Researcher: The target is chloroplastic NAD(P)H-quinone oxidoreductase subunit J: MQSFLSVWLVKHGIIHRSLGFDYQGIETLQIKPEDWHSVAVILYVYGYNYLRSQCAYDVAPGGLLASVYHLTRIEYGVTRIEYGAYQPEEVCIKVFASRKNSRIPSVFWIWKSADFQERESYDMLGISYDNHPRLKRILMPESWIGWPLRKDYVAPHFYEIQDAH

The starting antibody Fv, numbered sequentially along its heavy (H:) and light (L:) chains, is: VH: EVQLQQSGAELVRPGASVKLSCTASGFTISEYFMHWVKQRPEQGLEWIGRILSDGRYIEYDPSFQGKATITADTSSNTAYLELSSLTSEDTAVYYCTRTSPSLFFAMAYWGQGTSVTVSS VL: DIQMTQSPASLSASVGETVTITCRASGNIYGPIAWYQQKQGKSPQLLVYNTNKLADGVPSRFSGSGSGTQYSLKINSLQPEDFGSYYCQHYSVLRPPTFGGGTKLEVK

Predicted structure:
């Protein structure tokens, strides 16, 4: 059964990829950064009013960074059909960005709960969330250099040893 | 080619109602946000409201609540704007417009406008 | 609601000049700014979306910029077909779209 979001994306010519279903039956869709704002708006308008979580990770050294969104449609348990397809209660979205251009649109203005989660992702991985009202480090000091959760990060202890060569 | 064809000019009396139409070609109206915009003579643009999916989502500017009613009919591929209890302040050109998701929902396509004149 | 204050209200310029029209939001805005051109007796046409991206068919002499509360439209080397009215717009699903008051660009 095709999800409403996949049907909507095809109808509007938005490039996407299904990354499959998890053990709970939740589909994950890959969306490009340039399309994420529009897709997020449509998800909200179609009832996905609860951002359950936003997080990020480093896919591989020298590779892509990912921002991950779990979205829930809060209704009275009613299954809905849109565009001749079922509208699932939960969906997962992944947005990948390169290390060279680590920019992804913020969804803070759509789901206020994203505030500190985007700040944490920025602080740890260096993903810049465009139009976030206060995108500043939250865990590391403001003066900290580097992104601690990137797979190619070198800790300050190694940095001090390097000076002894 | 995307086109929006609006109904013809209206001359109406104060206190009456008028229903304007906007017929789409090249796309299905229920799949896009359709907006209505008012422009009084020699003045700027005022947003009236928007509709998606034949009324699944409707929103009005507060100043048009109770004045304007936006509807759509997918079978005729037509959006409608009804204005009630007309006064001279309703004399304006009314535009329908469609957004595009790929343009961050900017108003990419505009109808030619319908002139409404309210006079006694 | 966010108010968009556009300036100047009118502007006289000659062909070949560079002009800048500004738009100030009453508070920090989320989401994109659009710019529209309206020629005498015609419907508005989209010029710029998402603050700085040109709509199809719009000449490269147009550019948009800005962030926070300050946004601008710049027209380099003004051409005769560029005279008319210009409107900025904040547009968002979460808030009513809001137009600026407009700028009338007239030939000097």
């Amino acid at each position: 059964m095709q999800s409403f979001l996949s049907v909507w994306l095809v109808k509007h010519g938005i490039i996407h990829r299904s990354l499959g279903f998890d053990y709970q039956g939740i589909e994950t869709l890959q969306i490009k950064p340039e399309d994420w704002h529009s897709v997020a708006v449509i998800l909200y308008v179609y009832g996905y009013n609860y951002l359950r979580s936003q997080c990020a990770y480093d896919v591989a050294p020298g590779g892509l960074l990912a921002s991950v969104y779990h979205l829930t449609r809060i209704e009275y348990g009613v299954t809905r059909i849109e565009y001749g397809a079922y509208q699932p209660e939960e969906v997962c979205i992944k947005v990948f960005a390169s290390r060279k251009n680590s920019r992804i649109p913020s969804v803070f203005w759509i789901w206020k709960s994203a505030d500190f989660q985007e700040r944490e992702s920025y602080d740890m991985l260096g993903i810049s969330y465009d139009n976030h009202p206060r995108l500043k480090r939250i865990l590391m000091p403001e003066s900290w250099i580097g992104w601690p959760l990137r797979k190619d990060y070198v800790a300050p202890h190694f940095y001090e040893i390097q000076d002894a060569h | 080619e995307v086109q929006l064809q609006q109904s013809g000019a209206e001359l109406v009396r104060p206190g009456a109602s008028v229903k304007l139409s906007c017929t789409a070609s090249g796309f299905t109206i229920s799949e896009y946000f359709m907006h209505w915009v008012k422009q009084r003579p020699e003045q700027g643009l005022e947003w009236i409201g928007r509709i998606l999916s034949d009324g699944r989502y409707i929103e009005y500017d507060p100043s048009f609540q109770g004045k304007a009613t936006i509807t759509a009919d997918t079978s005729s591929n037509t959006a409608y704007l009804e204005l009630s209890s007309l006064t001279s302040e309703d004399t304006a050109v009314y535009y329908c417009t469609r957004t595009s998701p790929s343009l961050f929902f900017a108003m990419a396509y505009w109808g030619q406008g319908t002139s409404v004149t309210v006079s006694s | 609601d966010i108010q968009m204050t556009q300036s100047p209200a009118s502007l006289s310029a000659s062909v070949g000049e560079t002009v800048t029209i500004t738009c100030r939001a009453s508070g920090n805005i989320y989401g994109p700014i659009a710019w529209y051109q309206q020629k005498q007796g015609k419907s508005p046409q989209l010029l710029v979306y998402n603050t700085n991206k040109l709509a199809d068919g719009v000449p490269s002499r147009f550019s948009g910029s800005g962030s926070g509360t300050q946004y601008s439209l710049k027209i380099n080397s003004l051409q005769p077909e560029d005279f008319g009215s210009y409107y900025c717009q904040h547009y968002s699903v979460l808030r009513p779209p809001t137009f600026g008051g407009g700028t009338k660009l007239e030939v000097k």

Modeller: All structures and binding effects here come from computation rather than measurement.

Researcher: What happens in the first round, with H:Y32F + H:F105P?

Modeller: H:Tyr32 rests against target His12, and H:Phe105 against target Ser38, Val41 and Ile42. Predicted affinity falls sharply. No reliable binding arrangement emerges. Proline probably cannot cover that helical patch as phenylalanine does, though either substitution could be responsible.

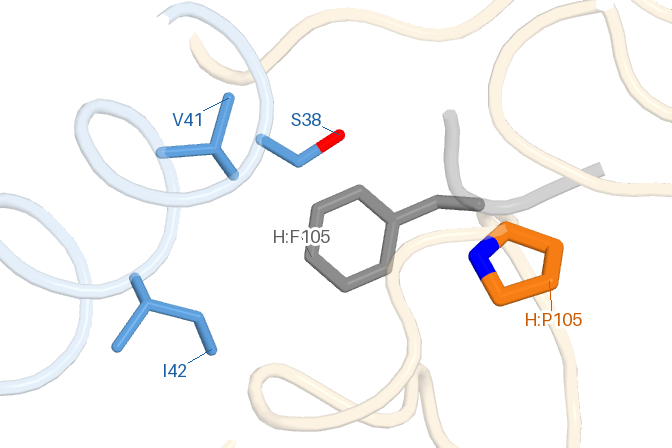
H:F105P beside target Ser38, Val41 and Ile42, with the old side chain gray, the new one orange and target residues blue. Each close-up shows one of several predicted models, with close polar atoms joined by dashes; the discussion ignores those that don't recur across predictions.

Researcher: What about H:L52F + L:Y30I?

Modeller: H:Leu52 touches target Tyr46. L:Tyr30 meets target His37, Trp109 and Asn131 and hydrogen-bonds to the Ser106 backbone. The pair is predicted to be tolerated, without gain, and is not kept. Phenylalanine adds target Ile42 and Val45, while isoleucine retains only Trp109, so gains and losses may cancel.

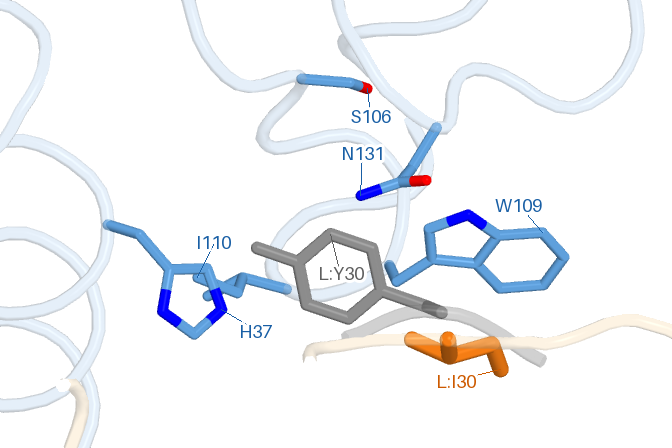
L:Y30I with target His37, Ser106, Trp109 and Asn131.

Researcher: And H:F33L + H:L52F + H:F105D?

Modeller: H:Phe33 contacts target Val45, H:Leu52 target Tyr46, and H:Phe105 the target patch around Val41. This is predicted to be very damaging. The complex cannot be modelled confidently, but burying aspartate's charge against nonpolar side chains is a plausible cost.

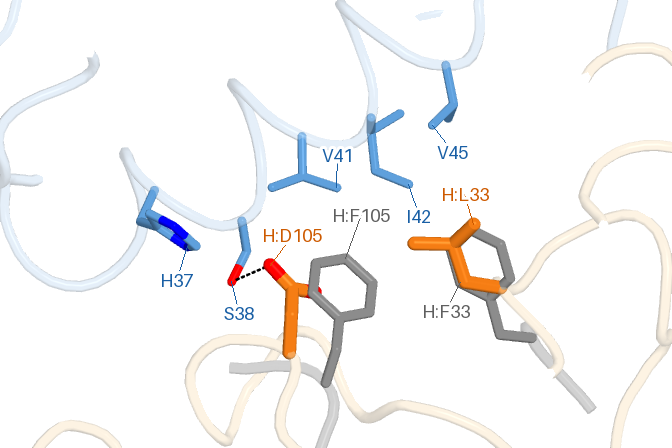
H:F105D and H:F33L with target Val41, Ile42 and Val45.

Researcher: How does H:F33L + H:R56Y fare?

Modeller: H:Phe33 sits on target Val45. H:Arg56 lies against target Tyr46, hydrogen-bonds to its backbone and forms a salt bridge with target Glu82. The variant is predicted to bind far worse, with no dependable placement. H:F33L recurs from the previous round, suggesting the ring matters without proving it.

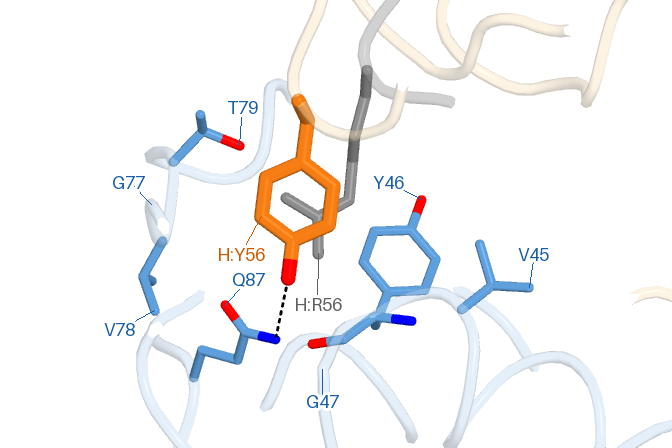
H:R56Y with target Val45, Tyr46 and Thr79.

Researcher: What does H:E31D + L:S92L do?

Modeller: H:Glu31 forms a salt bridge with target Lys11, touches Tyr83 and hydrogen-bonds through its backbone to His12. L:Ser92 has no stable contact. Predicted affinity rises, making this the best design so far. The shorter aspartate gives up Tyr83 but keeps both polar links, and leucine reaches target Trp109. Covering that aromatic surface may help, although neither substitution is tested alone.

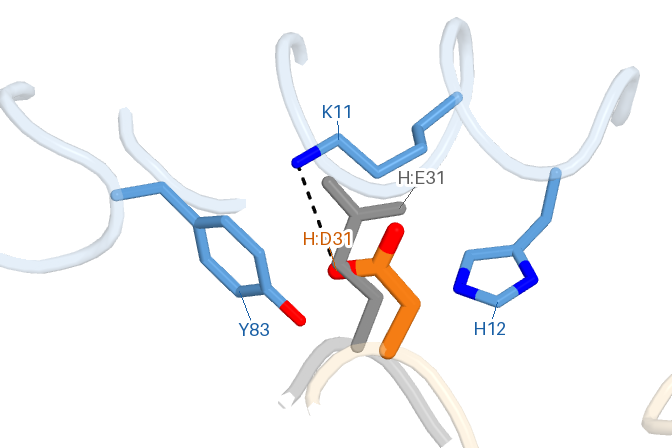
H:E31D with target Lys11, His12 and Tyr83.

Researcher: From there, what about H:Y57V + L:Y30R + L:L94Q?

Modeller: H:Tyr57 touches target Val45; L:Tyr30 now meets target Trp109, Asn131 and Pro133; L:Leu94 contacts target Tyr44 and Ile110. These substitutions are predicted to weaken binding. Valine only grazes Val45, and H:Ser53 loses its hydrogen bond to target Tyr46. Arginine and glutamine bond to the Pro133 and Ile110 backbones respectively, apparently too little compensation.

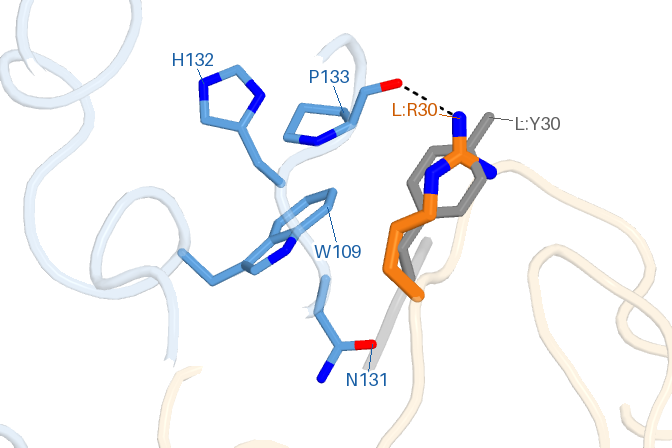
L:Y30R with target Trp109, Asn131 and Pro133.

Researcher: And H:F33D + L:L92M?

Modeller: Here H:Phe33 just brushes target Val45, while L:Leu92 lies on target Trp109. Predicted affinity falls steeply. No trustworthy structure results, so a penalty for charge near the nonpolar Val45 is only an inference.

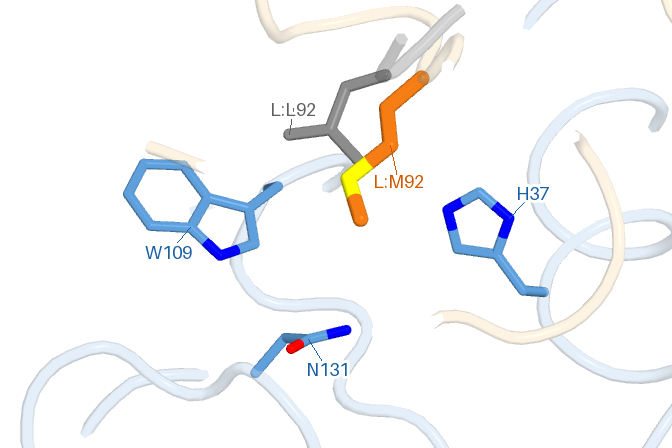
L:L92M with target His37, Trp109 and Asn131.

Researcher: What follows from H:D31E + H:P101I?

Modeller: H:Asp31 engages target Lys11 and His12. H:Pro101 nestles against target Trp8 and His12, its backbone bonding to Ser38. The pair is predicted to bind worse. Isoleucine adds target Ile14, and glutamate regains target Tyr83 but loses the backbone hydrogen bond to His12. The larger side chains may disturb the fit there.

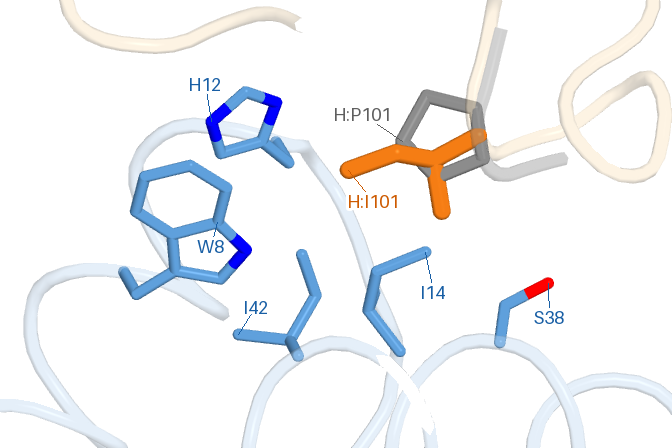
H:P101I with target Trp8, His12, Ile14 and Ser38.

Researcher: How about H:G55A + H:R56G?

Modeller: H:Gly55 makes no lasting contact. H:Arg56 touches target Tyr46 and pairs with Glu82, but also lies near the target's positive Arg80. The change is predicted to be advantageous and is carried forward. Alanine settles against target Val45 and Tyr46, while glycine stays clear. H:Asp54 replaces H:Ser53 as Tyr46's hydrogen-bond partner, though it approaches the negative Glu82. Added nonpolar contact and relief from Arg80 repulsion may outweigh the lost salt bridge.

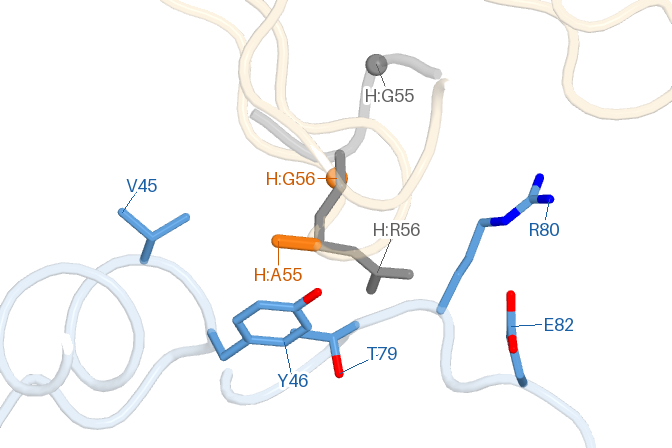
H:G55A and H:R56G with target Val45, Tyr46, Arg80 and Glu82.

Researcher: What happens with H:D31G + H:A55D + L:L94I?

Modeller: H:Asp31 pairs with target Lys11, H:Ala55 touches target Val45 and Tyr46, and L:Leu94 meets target Tyr44 and Ile110. The combination is predicted to weaken binding greatly, leaving its geometry uncertain. Glycine cannot form the salt bridge, and aspartate probably suits alanine's nonpolar site poorly.

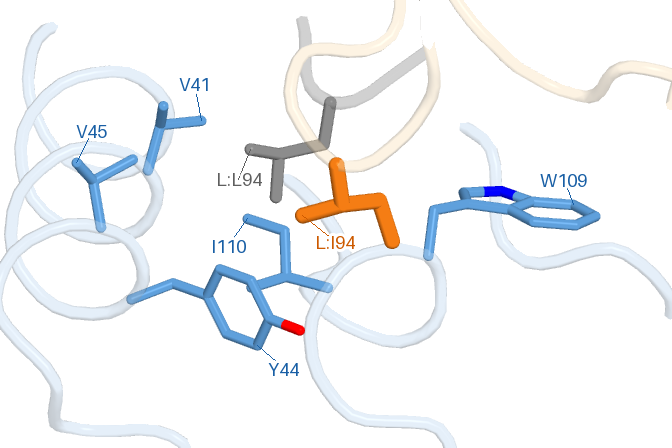
L:L94I with target Val41, Tyr44 and Ile110.

Researcher: And H:A55H + L:Y30M?

Modeller: H:Ala55 sits on target Val45 and Tyr46. L:Tyr30 touches target Trp109 and Asn131, its backbone bonding to the latter. This is predicted to bind much worse. Histidine keeps Tyr46 but trades packing against Val45 for a hydrogen bond to its backbone. Methionine adds target Pro133 and loses the Asn131 bond. These modest shifts do not readily explain so large a drop.

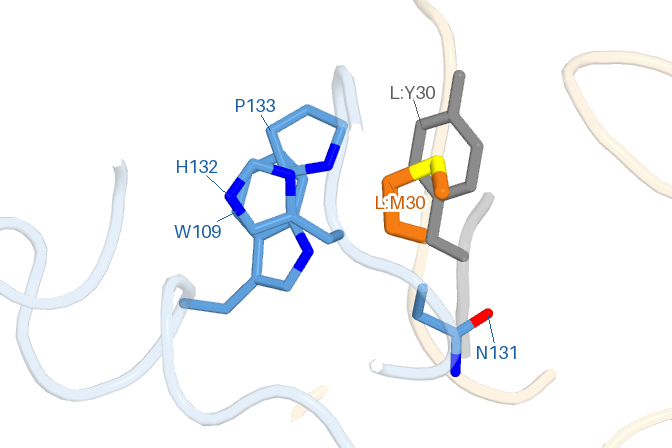
L:Y30M with target Trp109, Asn131 and Pro133.

Researcher: What about H:I58L + L:Y30I + L:P32L?

Modeller: Neither H:Ile58 nor L:Pro32 touches the target consistently, while L:Tyr30 contacts target Trp109 and Asn131. The set is predicted to strengthen binding and gives the best design so far. L:Leu32 reaches target His37, L:Ile30 keeps both neighbours without the hydrogen bond, and H:Leu58 has no steady partner. L:Leu92 leaves Trp109. The His37 contact may contribute, but its effect is not isolated.

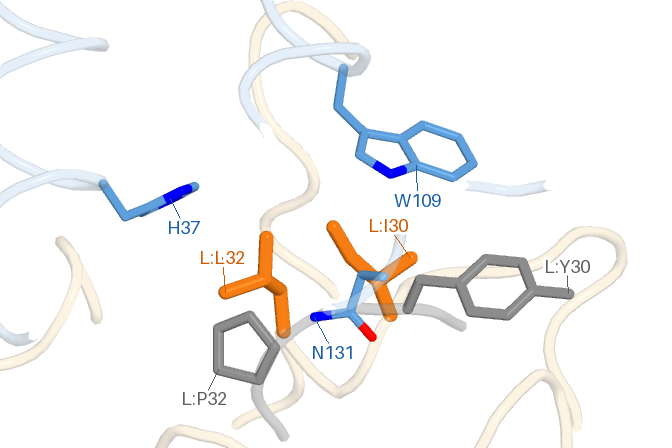
L:Y30I and L:P32L with target His37, Trp109 and Asn131.

Researcher: How does H:L52F + H:P101I compare with that?

Modeller: H:Leu52 touches target Val45 and Tyr46; H:Pro101 meets target Trp8 and His12 and bonds to Ser38. Predicted affinity is essentially unchanged, so neither is kept. Phenylalanine adds target Ile42 and L:Val93 gains target Ile110, perhaps offsetting isoleucine's loss of the Ser38 hydrogen bond.

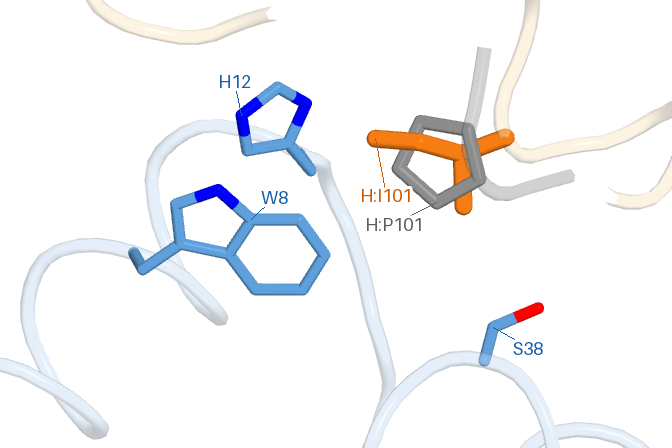
H:P101I with target Trp8, His12 and Ser38.

Researcher: And H:F33Y + H:A55G + H:F104W?

Modeller: H:Phe33 contacts target Val45, H:Ala55 target Val45 and Tyr46, and H:Phe104 target His37. Together the substitutions are predicted to be severely damaging. No convincing complex forms in the model. Crowding by larger side chains or loss of alanine's methyl group could be responsible.

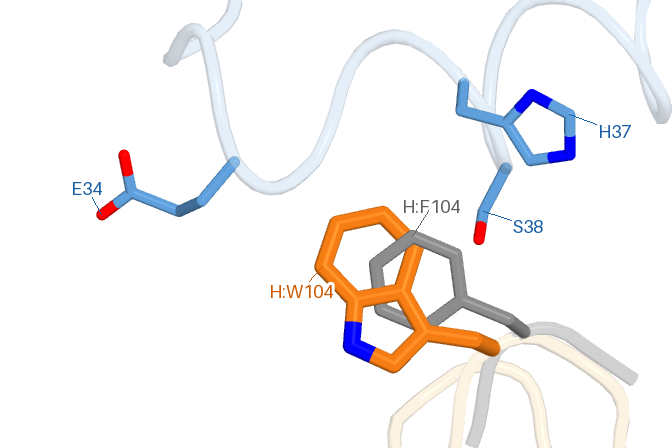
H:F104W, laid onto the earlier design's pose, with target Glu34, His37 and Ser38.

Researcher: Which design is best overall?

Modeller: The one carrying H:E31D + H:G55A + H:R56G + H:I58L + L:Y30I + L:P32L + L:S92L. It is predicted to bind far better than the start, with a confidently modelled interface: VH: EVQLQQSGAELVRPGASVKLSCTASGFTISDYFMHWVKQRPEQGLEWIGRILSDAGYLEYDPSFQGKATITADTSSNTAYLELSSLTSEDTAVYYCTRTSPSLFFAMAYWGQGTSVTVSS VL: DIQMTQSPASLSASVGETVTITCRASGNIIGLIAWYQQKQGKSPQLLVYNTNKLADGVPSRFSGSGSGTQYSLKINSLQPEDFGSYYCQHYLVLRPPTFGGGTKLEVK

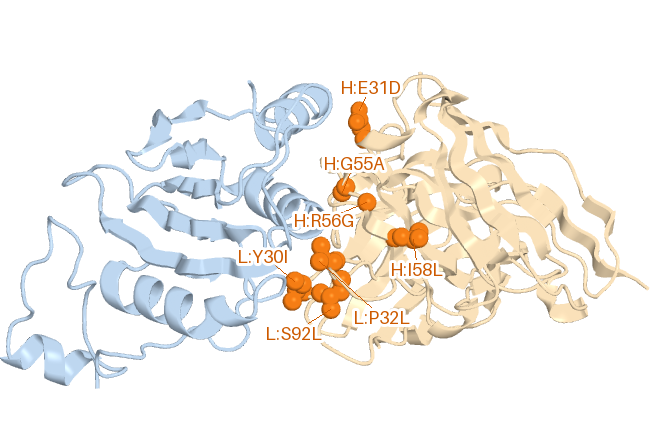
The final complex, target pale blue and binder pale orange, with side chains that differ from the start as orange spheres.

Researcher: What does this target want from a binder?

Modeller: The predictions favor nonpolar cover along the target's helical stretch from His37 to Tyr46. Aromatic H:Phe33, H:Tyr57, H:Phe104 and H:Phe105 supply it, alongside small H:Ala55 and aliphatic H:Leu52, L:Leu32, L:Val93 and L:Leu94. Nearby, H:Pro101 covers target Trp8 and His12, and L:Ile30 covers target Trp109. The favored polar links include acidic H:Asp31 to target Lys11 and H:Asp54 to target Tyr46.

They disfavor combinations that replace H:Phe33 or H:Phe105, exchange H:Ala55, or put charge on the nonpolar face. Because every round combines substitutions, these preferences for individual positions remain inferences.